# Editing a minibinder against a DUF4440 domain-containing protein

The target was a DUF4440 domain-containing protein from Flavobacteriales, possibly a single domain of the full protein.

Target sequence: MNRCFLLFFVLLAVSCSENATGISSKNADSAKIIESINVVRTKFNDSIRILNQRNIWGDLSGRKTLTFTDDFVTFKGNVDFIKVDRDQYDVMGKAVSGKNKVSLSGVIRRVSDKHLNFEGRISQVINGKKFVRTRRTTFMDEGKGKFWRLQNKVNGEGFVEYIDIYY

The site lay mainly across β-strands, where nonpolar side chains sat among serines and charged residues. The binder was a 71-residue miniprotein.

Starting design: SVARIAIAVAANLPNPSPEYWKRFKKEIKKLSKEELQEIIDEMKDDPFFYDLDSPNAQLALKALEKAIEEQ

Folding the sequences together gives this model.
């Protein structure tokens, strides 16, 4: 048995590190030029970002009334809208009455005069029962008052509830 | 506050974007050690609202604790 025929794969030593035997002042000038280009690019990108942040629809920034209504209780709280992009808001809200609570947080995108698309979490404790909504949903102006109504209306027990944001 | 809202949204979004996390970190750097601790305490006092056991809420909590350490 010939022990001398173990062929190892020869890995080519890749000597791709050619150091630039360069002029140090040219490297410094190149770095300064690259930095200047990056500053101009950043300024241009900031300007485009500002233009892209302008709303198509009316502004929703600020504090609004949040209500919960079912067959037995109605109570109020607040929801805050912080504009973060074109027709896009970070939202956080809470309504509390005794041990009953509704809380929401997430992102609202206004997509029409009547429609607010919501992504996030709506959590509630009503009459000692916890329920959480995390599916994407819409708040819609149904023409029933100055409010957008949550379209995911059915709770974990199969009962209809209303969560409204007043404008 | 803007920072409190950013934390709540970070905890409750399923997939917060990298740009959202960048903004979140920017906002918490504006807060004092006392304000950061108050928010941490609020998150722990209301774990149902903040979805505290979620991966995103834990990431937000760790970022707050790191911001305290950096002061």
């Amino acid at each position: 048995m010939n022990r001398c025929f173990l062929l190892f794969f020869v890995l080519l030593a890749v000597s791709c590190s050619e150091n630039a035997t360069g002029i140090s002042s040219k490297n410094a000038d190149s770095a300064k030029i690259i930095e200047s280009i990056n500053v101009v690019r950043t300024k241009f990108n900031d300007s485009i970002r500002i233009l892209n942040q302008r709303n198509i629809w009316g502004d929703l920034s600020g504090r609004k009334t949040l209500t919960f209504t079912d067959d037995f209780v109605t109570f109020k709280g607040n929801v805050d809208f912080i504009k973060v992009d074109r027709d896009q808001y970070d939202v956080m809200g809470k309504a509390v009455s005794g041990k009953n609570k509704v809380s929401l947080s997430g992102v609202i995108r206004r997509v029409s005069d009547k429609h607010l698309n919501f992504e996030g979490r709506i959590s509630q404790v009503i009459n000692g029962k916890k329920f959480v909504r995390t599916r994407r949903t819409t708040f819609m102006d149904e023409g029933k008052g100055k409010f957008w109504r949550l379209q995911n209306k059915v709770n974990g027990e199969g009962f209809v509830e209303y969560i409204d944001i007043y404008y | 506050s803007v920072a409190r809202i950013a934390i709540a949204v970070a905890a409750n979004l399923p997939n917060p974007s990298p740009e959202y996390w960048k903004r979140f970190k920017k906002e918490i750097k504006k807060l004092s050690k006392e304000e950061l601790q108050e928010i941490i305490d609020e998150m722990k006092d209301d774990p149902f609202f903040y979805d505290l056991d979620s991966p995103n809420a834990q990431l937000a909590l760790k970022a707050l604790e790191k911001a305290i350490e950096e002061q």

In the contacts described, residues numbered 80 and above belong to the target. The binder's first helix set Ile5 against Ile82, Asp90 and Met92, and Val9 against Asp90 and Gly106. Its second helix supplied a salt bridge from Arg23 to Asp90, while a loop brought Phe48 and Phe49 to the surface around Ser103 and Ser123.

All structures and outcomes here are computational predictions, and none comes from an assay. Each variant was made from the best design so far, the incumbent, and compared with it. Only edits that ranked better were carried forward.

## Variant 1: phenylalanine 49 to methionine

Changing the binder's phenylalanine 49 to methionine gave a variant that ranked worse. In this loop, the ring had rested on Ser103, while methionine reached Lys101, Val102 and Ser123 as well. The wider reach did not help, perhaps because a flexible chain costs more to hold in place.

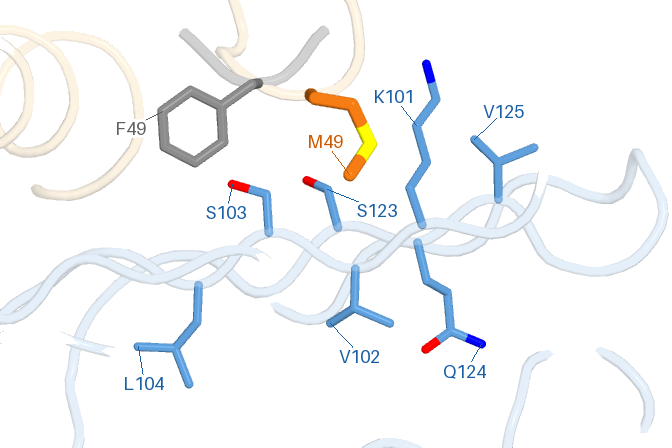
Phenylalanine 49 to methionine, with the old side chain gray, the new one orange, and target residues including Lys101, Ser103 and Ser123 blue. These views use one predicted model apiece and draw its polar contacts as dashes; only those that persist from model to model count as bonds in the text.

## Variant 2: isoleucine 5 to methionine

Editing isoleucine 5 to methionine, in the first helix, made the design rank far worse. Methionine still met Ile82, Asp90 and Met92 and added Asp80, but the binder shifted, and Phe48 left Lys130 for Val102 and Ser103. The longer side chain may not have fitted the original arrangement.

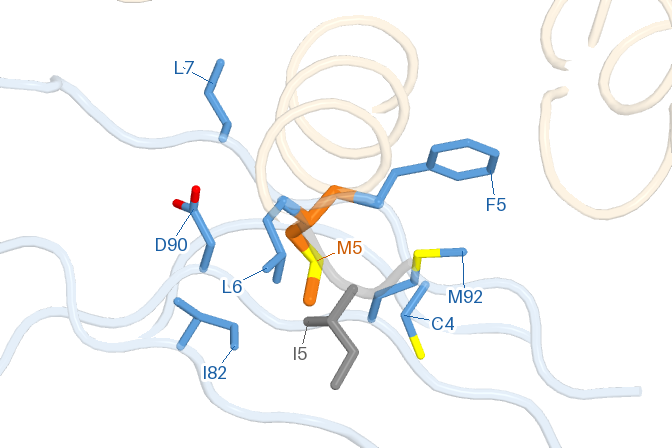
Isoleucine 5 to methionine, with target residues including Ile82, Asp90 and Met92.

## Variant 3: alanine 8 to asparagine

The first-helix edit of alanine 8 to asparagine ranked worse. Contact with Met92 survived, but the backbone hydrogen bond to Ser105 did not, possibly because the larger residue needed more room. Elsewhere, Tyr20 gained a hydrogen bond to Asp90, while Ile5 lost Asp90 and Leu13 lost Glu119.

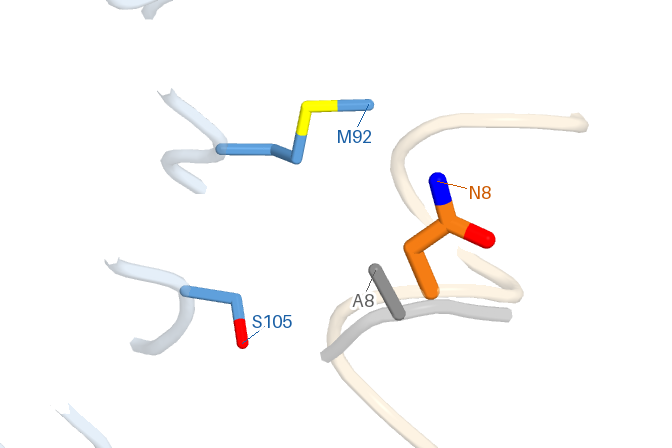
Alanine 8 to asparagine, beside the target's Met92 and Ser105.

## Variant 4: valine 9 to isoleucine

With valine 9 changed to isoleucine, the design ranked far worse. Valine had sat against Asp90 and Gly106, whereas isoleucine found no lasting partner. The binder moved, and Ile5, Asn12 and Leu13 all lost contacts. Glycine lets a helix approach closely, so there was probably little space for an added carbon.

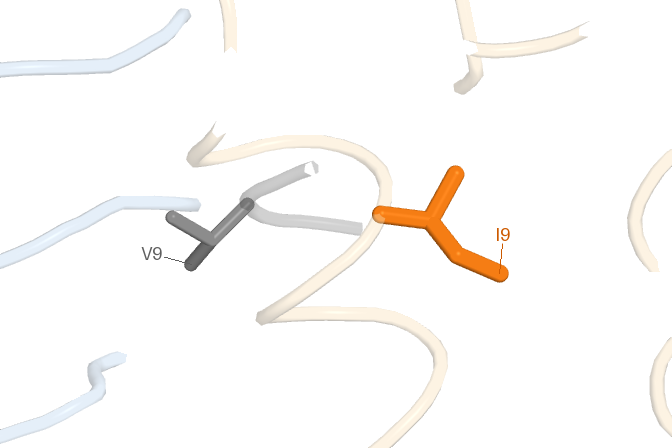
Valine 9 to isoleucine, with the old binder overlaid on the new pose and no target residue near enough to draw.

## Variant 5: isoleucine 5 to alanine

Shortening isoleucine 5 to alanine ranked far worse. Alanine remained against Ile82 and Met92 but no longer reached Asp90. A lone methyl group presumably buried much less of this largely nonpolar patch.

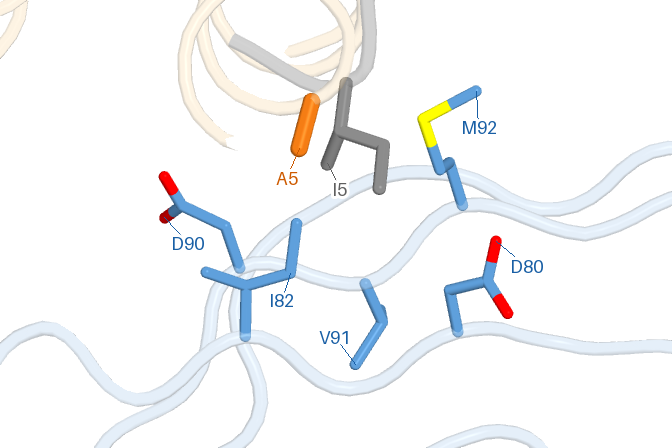
Isoleucine 5 to alanine, facing the target's Ile82, Asp90 and Met92.

## Variant 6: isoleucine 5 to leucine

The edit of isoleucine 5 to leucine also ranked far worse. Leucine retained Asp90 but lost the nonpolar partners Ile82 and Met92. Because leucine and isoleucine differ in branching rather than size, the result suggested that shape mattered here.

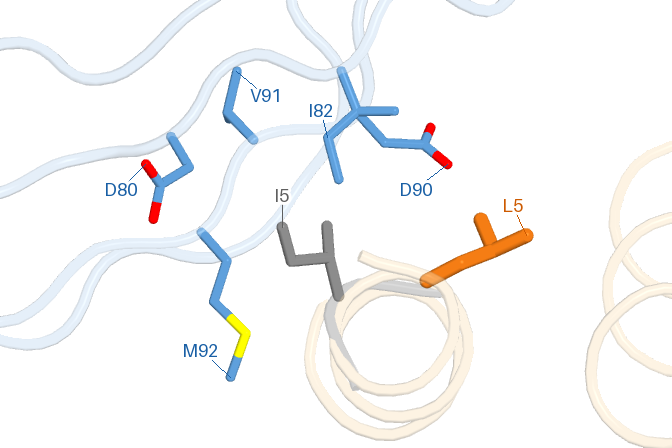
Isoleucine 5 to leucine, near the target's Ile82, Asp90 and Met92.

## Variant 7: phenylalanine 48 to serine

The design ranked far worse after the loop edit of phenylalanine 48 to serine. The backbone hydrogen bond to Arg121 persisted, but the contacts with Ser123, Val125, Lys130 and Val132 disappeared. A small polar side chain apparently could not replace the ring's broad surface.

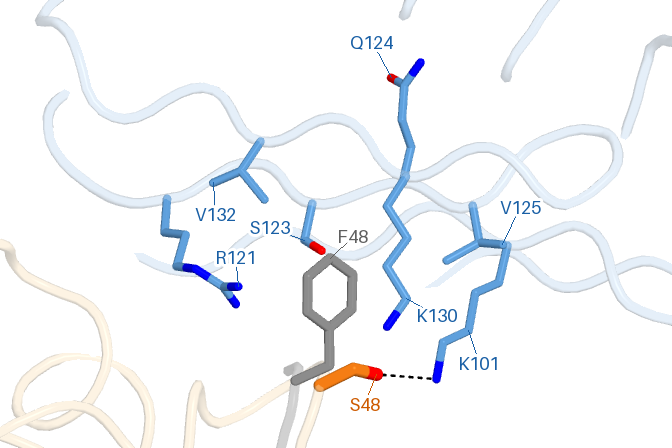
Phenylalanine 48 to serine, with the target's Arg121, Ser123, Val125, Lys130 and Val132.

## Variant 8: tyrosine 20 to glutamine

Changing tyrosine 20 to glutamine, in the second helix, ranked better, and this variant became the incumbent. Tyrosine had only grazed Asp90, and glutamine lay just within reach of Val107, so the local contacts did not explain the gain. Farther away, Phe48 exchanged Lys130 for Val102 and Ser103, Ala8 lost Met92, and Leu13 lost Val107.

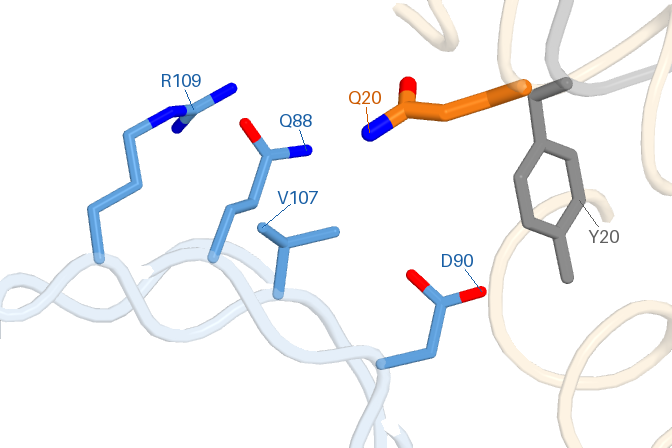
Tyrosine 20 to glutamine, among the target's Gln88, Asp90, Val107 and Arg109.

## Variant 9: phenylalanine 49 to methionine

On the incumbent carrying Gln20, phenylalanine 49 to methionine ranked about the same and was not kept. Methionine preserved contact with Met92 and Ser103 but gave up Ser105 and a backbone hydrogen bond to Arg121, while Ala8 regained Met92. The same edit had hurt the starting design, so its cost seemed to depend on context.

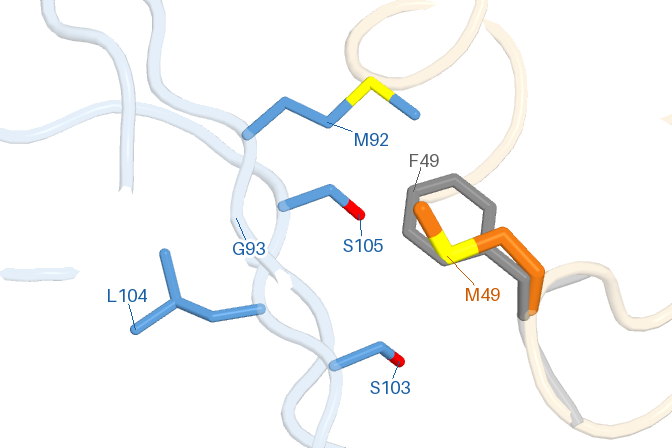
Phenylalanine 49 to methionine, beside the target's Met92, Ser103 and Ser105.

## Variant 10: phenylalanine 48 to lysine

The variant with phenylalanine 48 changed to lysine ranked far worse. Phenylalanine had spanned Lys101 to Ser103 and Ser123 to Val125, with a backbone hydrogen bond to Ser123. Lysine lost these and put a positive charge near Lys130. Repulsion may have contributed, although the serine variant suggested that losing the ring was damaging enough.

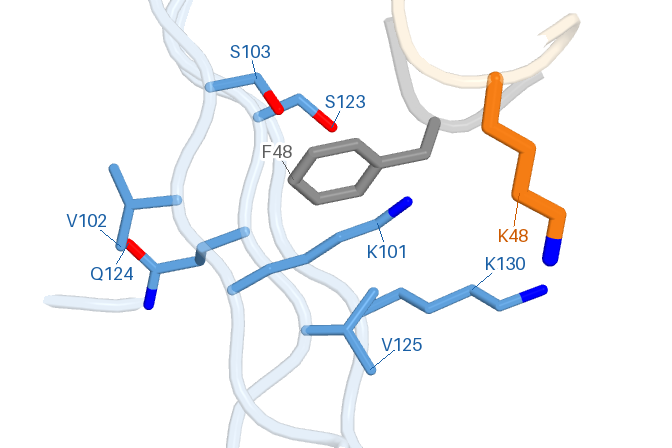
Phenylalanine 48 to lysine, with the target's Lys101, Ser103, Ser123, Val125 and Lys130.

## Variant 11: arginine 23 to tyrosine

In the second helix, arginine 23 to tyrosine ranked far worse. Arginine had lain against Val84 and paired with Asp90, whereas neutral tyrosine merely brushed Ile82 and Asp90. New contacts from Ala8, Leu13 and Pro14 apparently could not offset the missing salt bridge.

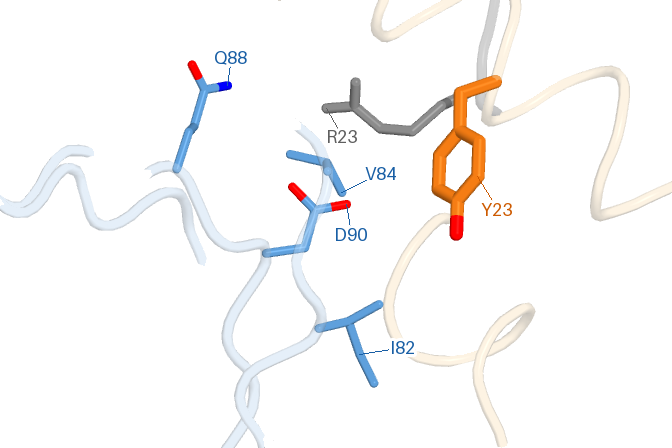
Arginine 23 to tyrosine, near the target's Ile82, Val84, Gln88 and Asp90.

## Variant 12: leucine 13 to asparagine

Editing leucine 13 to asparagine left the ranking essentially unchanged, and the incumbent stood. In this loop after the first helix, contact with Glu119 became marginal. Gln20 settled against Val107, and Phe48 lost its backbone hydrogen bond to Ser123. Leucine's contact with Glu119 seemed to contribute little.

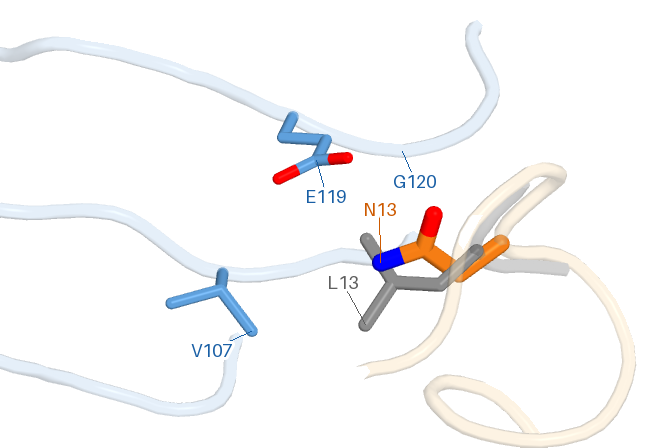
Leucine 13 to asparagine, beside the target's Val107, Glu119 and Gly120.

## Variant 13: isoleucine 5 to leucine

With Gln20 present, isoleucine 5 to leucine again ranked far worse. This time leucine kept all of isoleucine's partners, Ile82, Asp90, Val91 and Met92, and Asp51 gained contact with Arg121. These contacts did not account for the drop, though a finer preference for isoleucine's shape remained plausible.

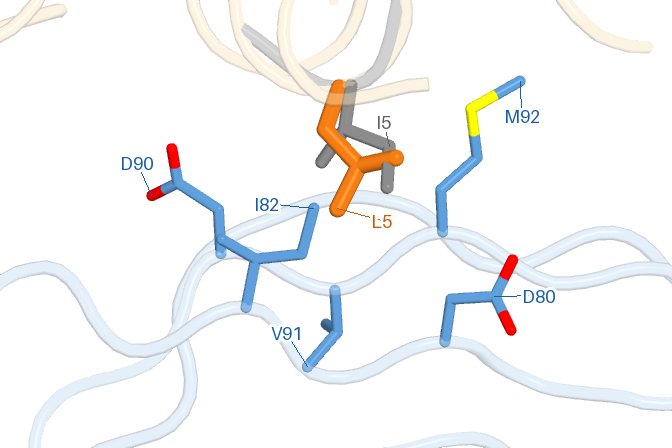
Isoleucine 5 to leucine, facing the target's Ile82, Asp90, Val91 and Met92.

## Variant 14: leucine 13 to tyrosine

Enlarging leucine 13 to tyrosine made the design rank far worse. Leucine had met only Glu119; tyrosine hydrogen-bonded to it and also reached Gly106, Val107 and Gly120. Ala8 and Pro14 gained contacts too, but Ile5 lost Val91, Phe49 lost Ser105, and Phe48's backbone bond moved from Ser123 to Arg121. The bulky ring may have disturbed the fit elsewhere.

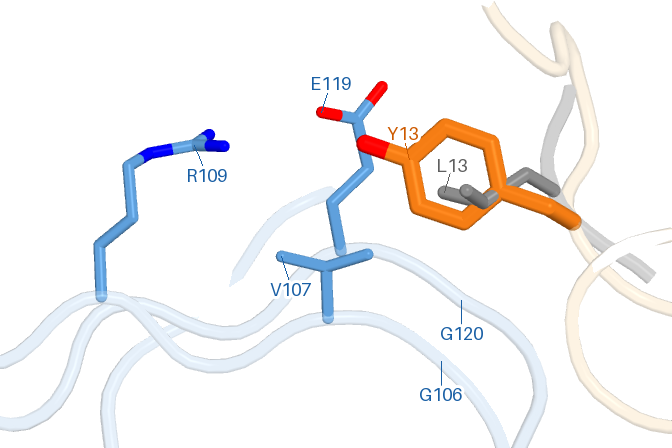
Leucine 13 to tyrosine, with the target's Gly106, Val107, Glu119 and Gly120.

## Variant 15: proline 47 to aspartate

The loop edit of proline 47 to aspartate ranked better and joined Gln20 in the incumbent. Proline had scarcely reached Arg121, whereas Asp47 made backbone hydrogen bonds to Arg121 and Lys130. Leu13 also moved from Glu119 to Gly106 and Val107. Removing proline frees the backbone, and a negative charge suits basic neighbors; either effect could have helped.

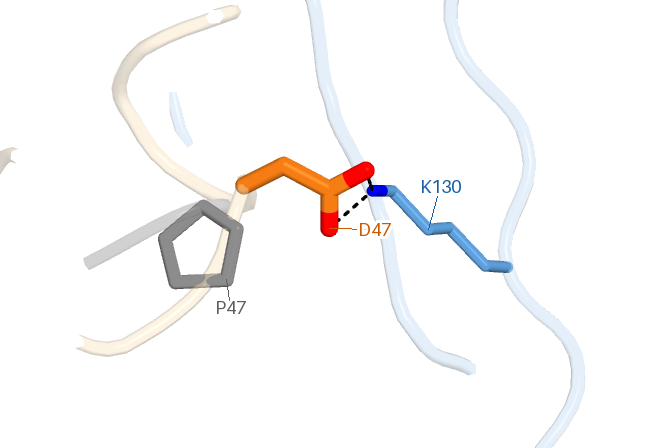
Proline 47 to aspartate, beside the target's Lys130.

## Variant 16: arginine 23 to tyrosine

Repeated alongside Asp47, arginine 23 to tyrosine ranked worse. Tyrosine held on to Val84 this time but could not form the salt bridge with Asp90. Contacts also changed around Val2, Ile5 and Leu13, yet the lost charge pair was the likeliest cause in both designs.

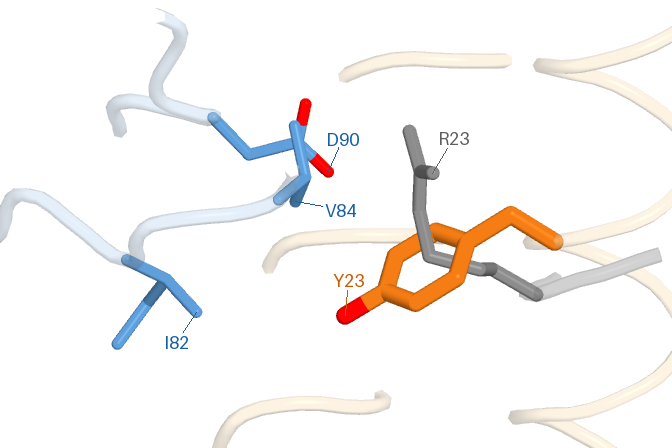
Arginine 23 to tyrosine, with the target's Ile82, Val84 and Asp90.

## Variant 17: valine 9 to threonine

Changing valine 9 to threonine ranked better, and the edit was carried forward. Threonine kept valine's partners, Asp90 and Gly106. Along the same helix, Val2 met Ile82, Asn12 met Ser105, and Ala8 regained its backbone hydrogen bond to Ser105, although Ile5 lost Val91 and nearby Leu13 lost Gly106. Unlike isoleucine, threonine is close to valine in size, and its hydroxyl may have suited the polar surroundings.

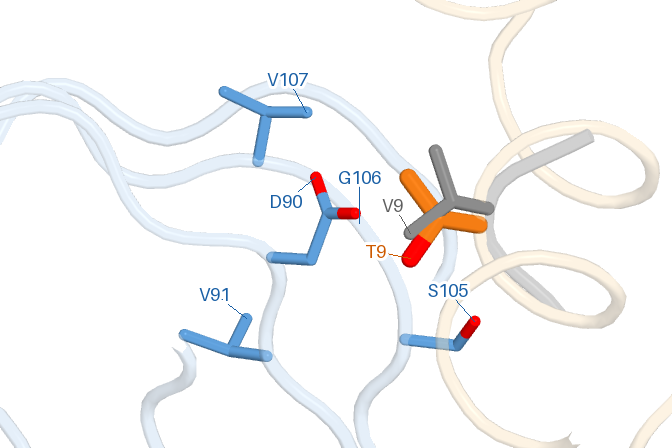
Valine 9 to threonine, near the target's Asp90, Ser105 and Gly106.

## Variant 18: leucine 13 to methionine

The edit of leucine 13 to methionine ranked about level with the incumbent, so leucine stayed. Both side chains lay against Val107 and Glu119. Together with the asparagine and tyrosine variants, this suggested a position tolerant of medium-sized residues but not of a large ring.

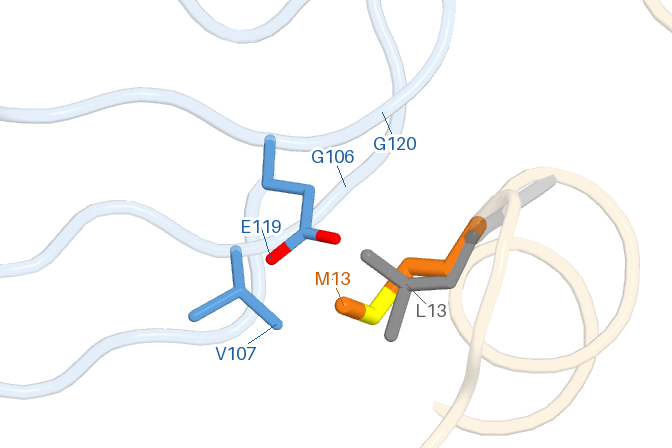
Leucine 13 to methionine, beside the target's Val107 and Glu119.

## Variant 19: aspartate 51 to glutamate

Lengthening aspartate 51 to glutamate, in a loop, ranked worse. A glancing contact with Arg121 became a salt bridge, but Phe48 lost its backbone hydrogen bond to that arginine, and Gln20 lost a hydrogen bond to Asp90. The new pairing may have cost more than it supplied.

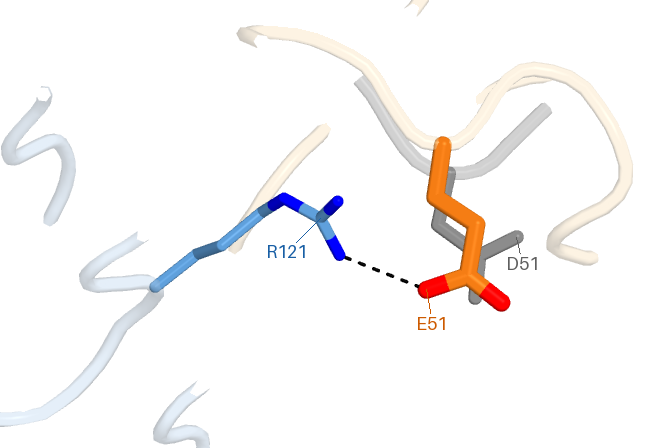
Aspartate 51 to glutamate, next to the target's Arg121.

## Tyrosine 20 to glutamine, proline 47 to aspartate and valine 9 to threonine together

The best design overall was variant 17, which carried these three edits. It ranked far better than the starting design, and its interface was predicted with confidence.

Final design: SVARIAIATAANLPNPSPEQWKRFKKEIKKLSKEELQEIIDEMKDDDFFYDLDSPNAQLALKALEKAIEEQ

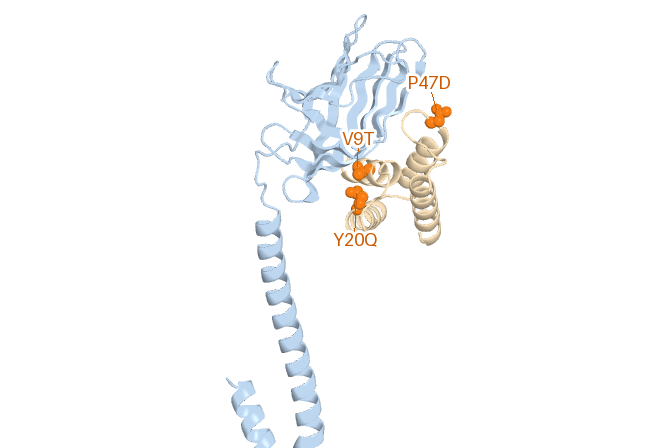
The final complex, with the target pale blue, the binder pale orange, and the side chains that differ from the start as orange spheres.

## What this target wants from a binder

The predictions favored a closely fitted first helix. Binder position 5 needed isoleucine against the target's Ile82, Asp90 and Met92, since shorter, longer and differently branched replacements all ranked far worse. Position 9 did best with compact threonine over Asp90 and Gly106, and position 8 preferred alanine to asparagine beside Ser105.

In the second helix, the predictions favored arginine at position 23, paired with Asp90, and glutamine over tyrosine at position 20, where it ultimately hydrogen-bonded to the same aspartate. In the loop, they favored Phe48's ring across the strands bearing Ser103 and Ser123, preceded by Asp47 with its backbone bond to Lys130. Position 49 was less strict, though methionine never improved on phenylalanine.

The changes to avoid, by these predictions, were added bulk at positions 8 and 9, tyrosine at 13, loss of the positive charge at 23, a small polar or positive residue at 48, and a longer acid at 51. Extra contacts alone were a poor guide, as several variants gained them and still ranked worse.